Fitting a helical minibinder to an ArsR family regulator

A binder for this site must cover a patch of hydrophobic side chains, spread over neighboring helices, while accommodating the charged and polar groups around it. Burying the patch releases water, but burying a polar group without a partner costs energy. The target is a bacterial ArsR family transcriptional regulator, possibly just one domain of it.

Target sequence: MEKSHQRRKSKRYWRSPVESERLCEIFKLLGDPVKLEIIGILSLRSSSVCELVYLIGKSQPCISHHLKMLRAYGLIEGKKRGRFTIFSFIREGNNGLNEELVNIIRKYTPLEEVIKKVKEVEEIGREEICRKVKG

Starting binder, 74 residues: PPAAAAPADADDDDEDRAMRKLIKPFLDVLKKSSGEGGSFQEFIVDLFVAIFRLLFPGISDEAIRELIRRALSQ

Co-folded model of the target and the binder:
Amino acid sequence: MEKSHQRRKSKRYWRSPVESERLCEIFKLLGDPVKLEIIGILSLRSSSVCELVYLIGKSQPCISHHLKMLRAYGLIEGKKRGRFTIFSFIREGNNGLNEELVNIIRKYTPLEEVIKKVKEVEEIGREEICRKVKG
Amino acid sequence: PPAAAAPADADDDDEDRAMRKLIKPFLDVLKKSSGEGGSFQEFIVDLFVAIFRLLFPGISDEAIRELIRRALSQ
């Protein structure tokens, strides 16, 4: 008896206009190839800014700016580990959108090349990578 | 909206207006991406489908893709 009343209206609309605005901003952010590349890498491996600079080939201010925007919308998190801030992808965020996002990105991103680059960084090491990036 | 002055079922008109206001920013982004073409457009469409399912639980993927077709044909 009670289950039949749960099928109606409440599922037709998303619960809050604020959440719809947030999802729209996330949608706009993801129209940027650099942000997609960052998410693709972080979905495979947590990384410092230096490591992302090395992998993507953009300047450190550029990478840092993208990370700030992605962090602001709950797509990634950063934690200090020693002298580094290590960024990680948040799979369980934004009401399940984050997990769907990784699946979509991997469908359209050349996965073999990303894996190869990630393995190279793992073999070299974060300390050495950051020394190379600073230069 | 033409029905705003017809009070017979104002709740339906208010819900329809609210829904259009809710999804319009997503449709605007989708229309801007249609000039890109190729695999990037397919990525944007799949992302839109994923977000739209969050906004309207229970809507079918076919219904969402039809909405996209109509938006892009304009």

All structures and outcomes here are computed, and none has been tested experimentally. The binder initially lays two helices across the target's L23, F27, L30, L36, L97 and I104. Every substitution is in the binder, and each variant is compared with the reference, the best design up to that point.

Changing F to I at position 26 and P to D at position 57 ranks worse. The binder's F26, in the first helix, rests against target L23, C24 and F27, while its loop residue P57 has no steady partner. The variant cannot be placed reliably, so either the branched isoleucine or the altered loop could be responsible.

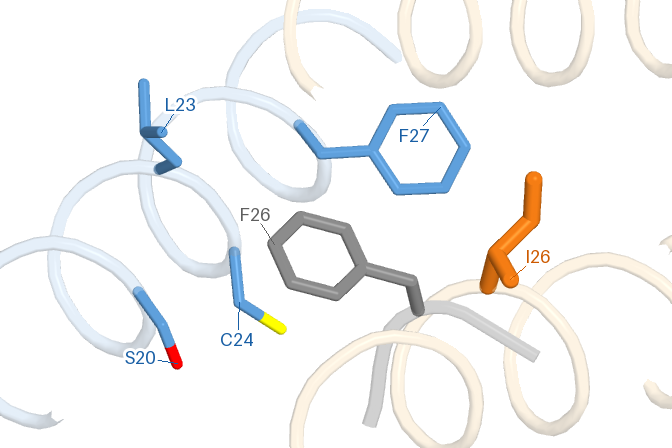
F to I at position 26, overlaid on the earlier pose near target S20, L23, C24 and F27, with the old side chain gray, the new one orange and target residues blue. Each close-up shows one of several predicted models, with close polar atoms joined by dashes; only those that persist from model to model count as bonds in the text.

With F to L at position 26 alone, predicted binding is improved. Leucine keeps only the contact with target F27. Elsewhere, binder V29 reaches target G31 and binder E36 reaches target P33, although the backbone of binder E42 loses a hydrogen bond to target Y108. A smaller side chain that still suits a helix may let the binder settle more closely. This variant becomes the reference.

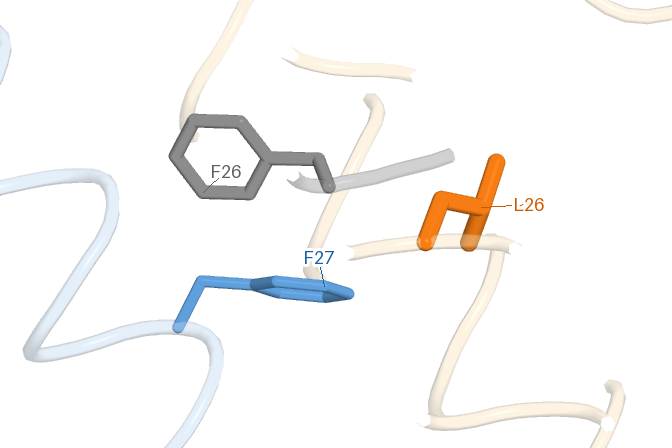
F to L at position 26 beside target F27, with the old binder overlaid on the new pose.

Combining V to L at position 29 with I to L at position 51 is predicted to be harmful. Position 29, in the first helix, still touches target F27 and G31. Position 51, in the second, keeps target F27 but trades L23 for L97. Side-chain shape may matter there, though the pair cannot be separated in this variant.

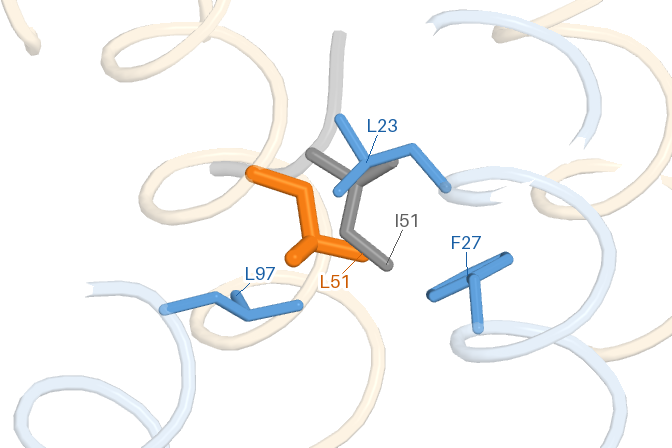
I to L at position 51 among target L23, F27 and L97.

Substituting F to E at position 48 ranks far worse. The original ring, on the second helix, lies against target F27, and with glutamate no dependable complex emerges. A carboxylate is costly to strip of water, and it probably finds no compensation beside that aromatic ring.

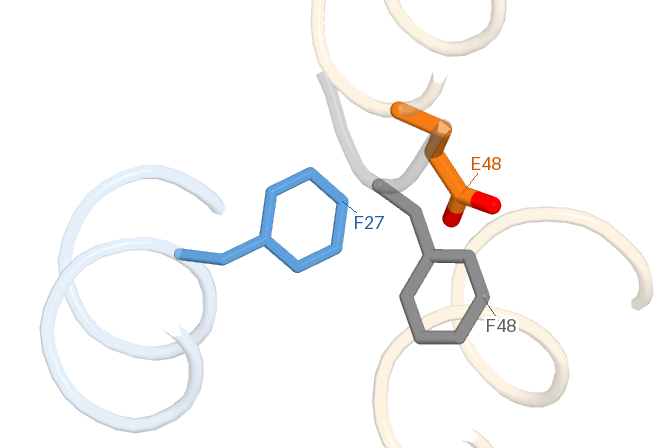
F to E at position 48 next to target F27.

The pairing of F to P at position 43 with L to I at position 55 is predicted to be very damaging. Binder F43 nestles among target L36, I104, I105 and Y108, and binder L55 meets target W14, S20 and L23. The variant's placement is uncertain. Proline removes a large hydrophobic group and tends to break helices, making it the likelier cause, but it is not tested alone.

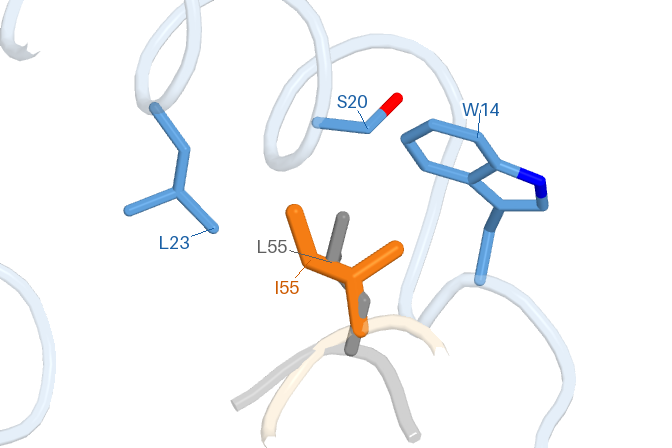
L to I at position 55, overlaid on the earlier pose near target W14, S20 and L23.

For P to A at position 25 with L to R at position 54, predicted binding is greatly improved. Alanine gives up target C24, keeps F27 and K28, and restores a backbone NH to the first helix. Arginine retains leucine's contact with target L97 while adding a salt bridge to E100 and a hydrogen bond to the G96 backbone. A more regular helix or the new polar contacts could explain the gain. Both substitutions enter the reference.

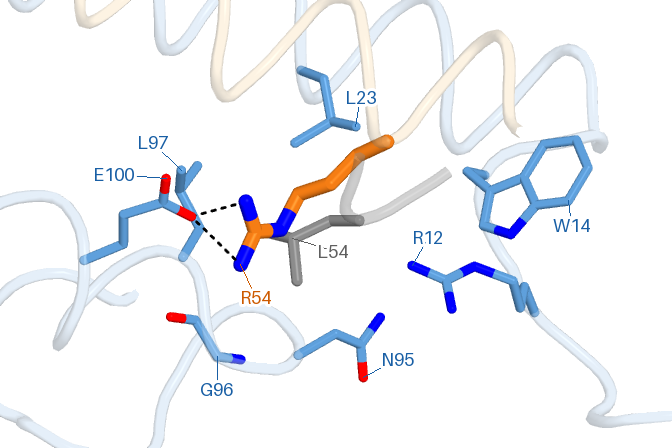
L to R at position 54, with target residues including G96, L97 and E100.

A variant with D to S at position 11 and R to Y at position 53 ranks worse. Binder D11, in a loop, only grazes target R7, whereas binder R53, on the second helix, forms a salt bridge with target E100. Neither replacement finds a steady partner, and the binder shifts. Losing the charge pair may contribute.

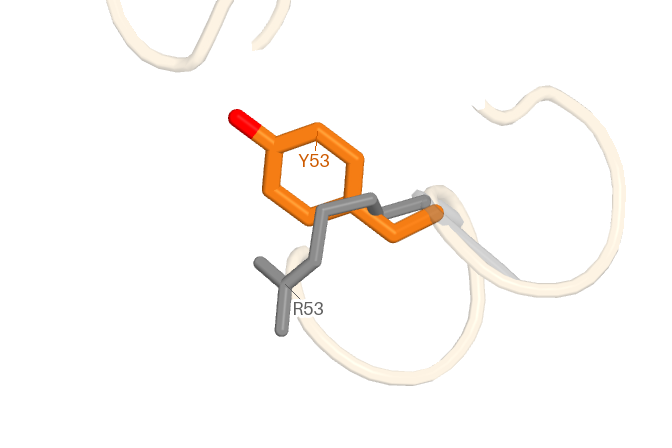
R to Y at position 53, with the old binder overlaid on the new pose and no target residue near enough to draw.

Together, I to M at position 51 and R to L at position 54 are predicted to be very harmful. Methionine keeps target F27 but exchanges L23 and L97 for L101. Leucine touches target Y13 and E100 without arginine's polar bonds, and binder R53 also loses its salt bridge. As in the earlier variant at position 51, contact with target L23 disappears, hinting that isoleucine fits this spot particularly well.

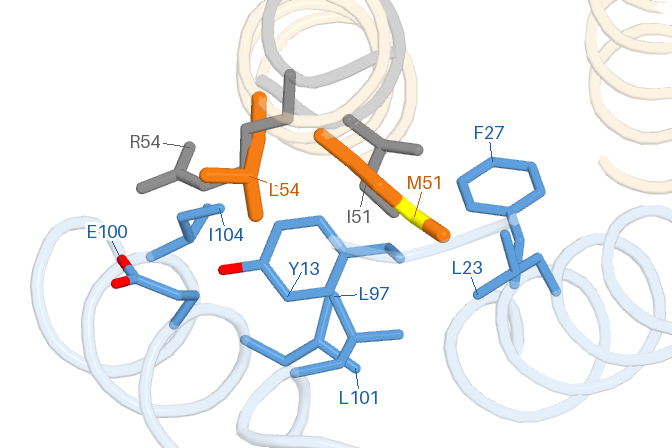
I to M at position 51 and R to L at position 54 near target Y13, L23, F27, L97, E100 and L101, with the old binder overlaid on the new pose.

Introducing F to Y at position 43 and A to L at position 50 is predicted to be advantageous. Tyrosine stays against target L36, I104 and Y108, loses L101 and I105, and gains L30, with a hydrogen bond to its backbone. Where alanine touches only target E100, leucine also reaches L97, L101 and I104. Both a satisfied hydroxyl and fuller hydrophobic coverage plausibly help, and the pair is carried into the reference.

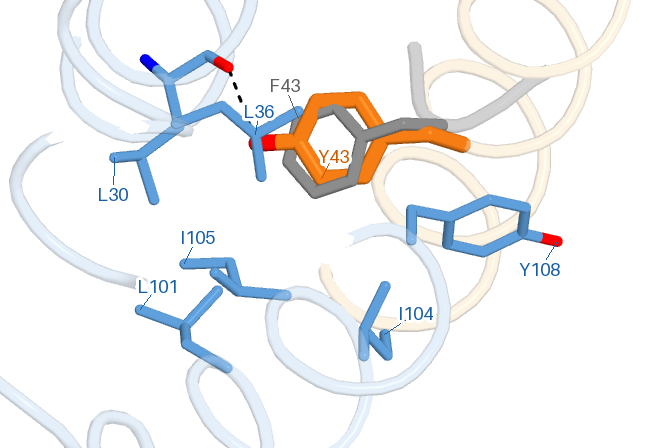
F to Y at position 43 among target L30, L36, L101, I104, I105 and Y108.

With R to L at position 54 on its own, predicted binding is essentially unchanged. In this reference, the arginine pairs with target E100, touches L97 and hydrogen bonds to N95 and R15, but also sits near R15's like charge. Leucine instead lies against target W14, L23 and L97, apparently a fair exchange. This casts suspicion on the earlier methionine at position 51 and suggests that alanine at position 25 matters in the large gain, although the background now differs. Arginine stays.

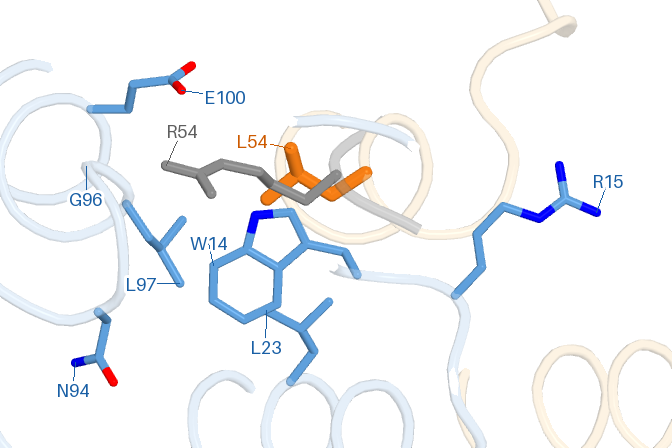
R to L at position 54, with target residues including W14, R15, L23, L97 and E100.

Making F to Y at position 40 and I to M at position 44 ranks much worse. Both sit early in the second helix. Tyrosine hydrogen bonds to the target G31 backbone but loses phenylalanine's contacts with D32, P33 and L36. Methionine keeps target F27 and G31, while binder V29 loses both. The new hydrogen bond seems not to repay the lost packing.

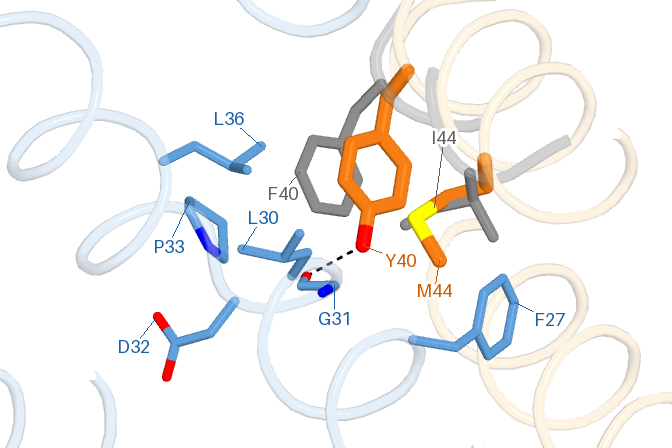
F to Y at position 40 and I to M at position 44 near target F27, L30, G31, D32, P33 and L36.

By itself, V to L at position 29 is predicted to be tolerated, without a gain. Either side chain touches target F27 and G31, so the extra carbon seems to add little. That points to position 51 as the likelier problem in the earlier double leucine variant.

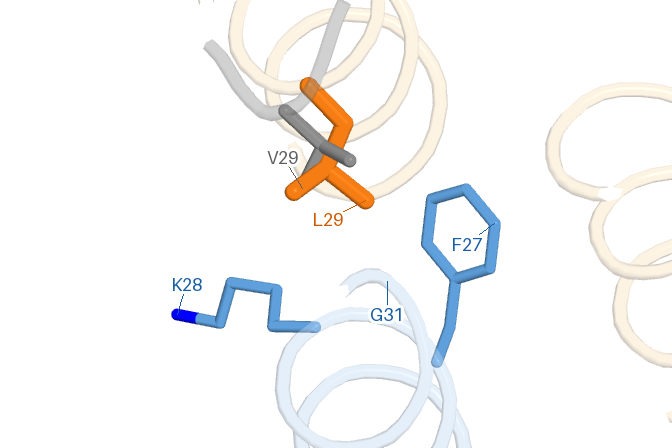
V to L at position 29 beside target F27, K28 and G31.

The substitutions P to S at position 1 and E to Q at position 15 are predicted to be harmless, and the reference stands. The binder's terminus has no lasting contact either way. Position 15, in the first helix, swaps a hydrogen bond to target S10 for contact with W14, presumably an even trade at the periphery.

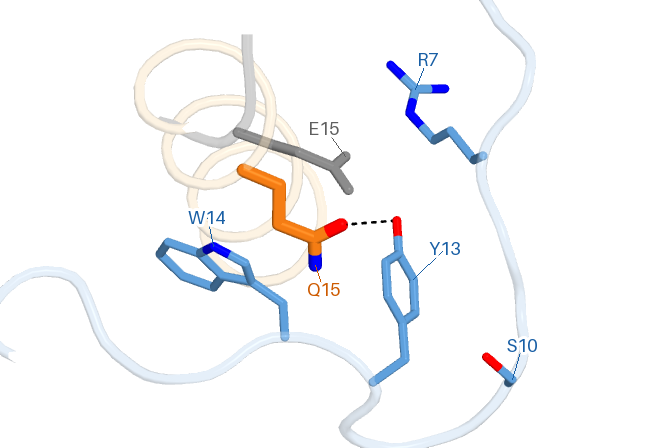
E to Q at position 15 near target R7, S10, Y13 and W14.

Shortening L to V at position 47 leaves predicted binding about the same. From the middle of the second helix, valine still reaches target F27 and L30, and binder D46 gains contact with target I104. Small adjustments may absorb the lost volume. Leucine is retained.

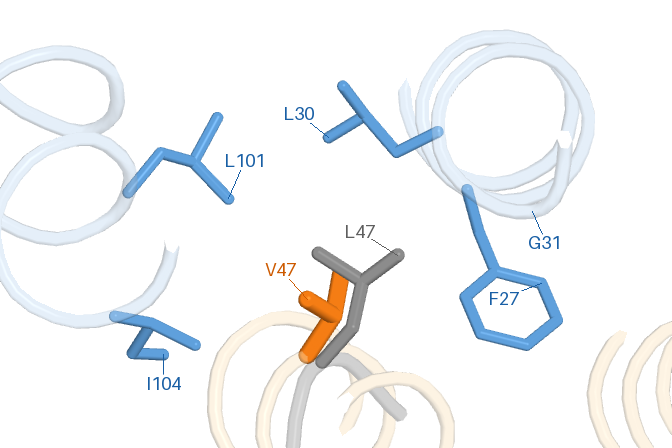
L to V at position 47 among target F27, L30, G31, L101 and I104.

When L to V at position 47 comes with G to H at position 58, the variant ranks level with the reference. Valine again meets target F27 and L30. Histidine, replacing a loop glycine with no steady partner, merely brushes target Y13, probably too lightly to matter.

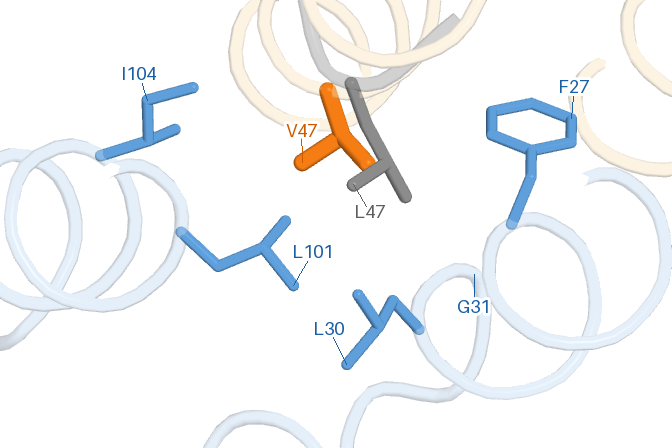
L to V at position 47 with target F27, L30, G31, L101 and I104.

Replacing A to L at position 5 is predicted to be neutral and is not adopted. Neither residue in this terminal loop holds on to the target. Binder R53 loses its salt bridge to target E100 without evident cost, which weakens that explanation for the earlier setback at position 53.

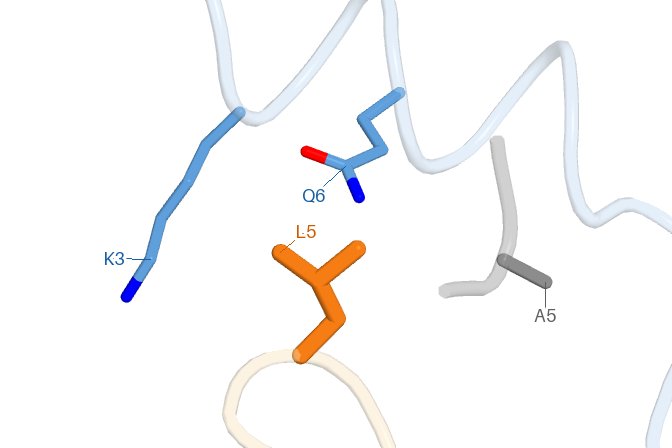
A to L at position 5 near target K3 and Q6, with the old binder overlaid on the new pose.

With E to Q at position 42 and R to Y at position 54, predicted binding is again little changed. Glutamine touches target Y108 just as glutamate does. Tyrosine covers target W14, L23 and L97 and hydrogen bonds to E100, apparently making up for arginine's salt bridge. Neither is kept.

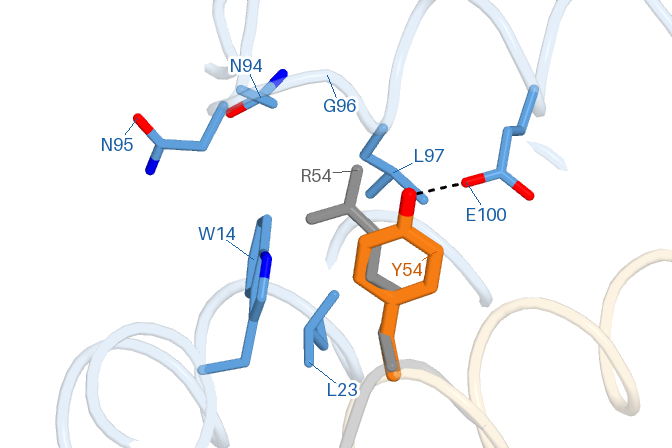
R to Y at position 54, with target residues including W14, L23, L97 and E100.

The best design overall therefore carries A25, L26, Y43, L50 and R54. It ranks far better than the start, and its interface is predicted with confidence.

Final binder: PPAAAAPADADDDDEDRAMRKLIKALLDVLKKSSGEGGSFQEYIVDLFVLIFRRLFPGISDEAIRELIRRALSQ

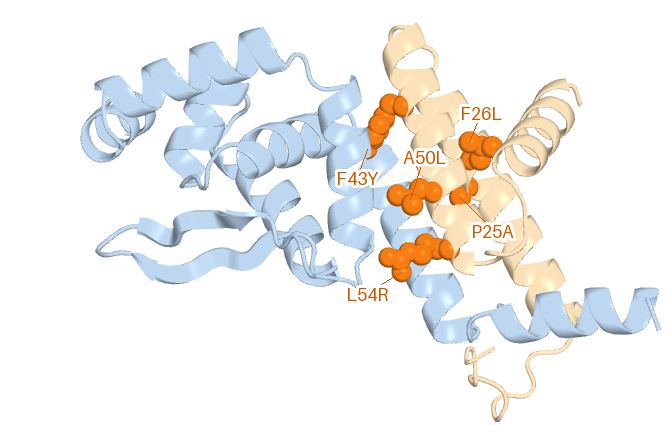
The final complex, with the target pale blue, the binder pale orange and side chains that differ from the start as orange spheres.

The predictions favor a hydrophobic enclosure around target F27, built from binder L22, A25, L26, V29, I44, L47, F48 and I51. Leucine is preferred to phenylalanine at binder position 26, and positions 29 and 47 accept valine or leucine. Variants replacing binder I51 or F40 fare worse, though always alongside another substitution. Binder Y43 and L50 are favored as a pair, supplying a ring that hydrogen bonds to the target L30 backbone and an aliphatic side chain over target L97, L101 and I104.

The rim is more forgiving. Binder D46 pairs with target K107 and Y108 in the model, though it is never varied, while binder position 54 accepts arginine, leucine or tyrosine, each touching target L97. The predictions argue against a carboxylate facing target F27, against giving up hydrophobic packing for a lone hydrogen bond and, less directly, against proline within the contacting helices.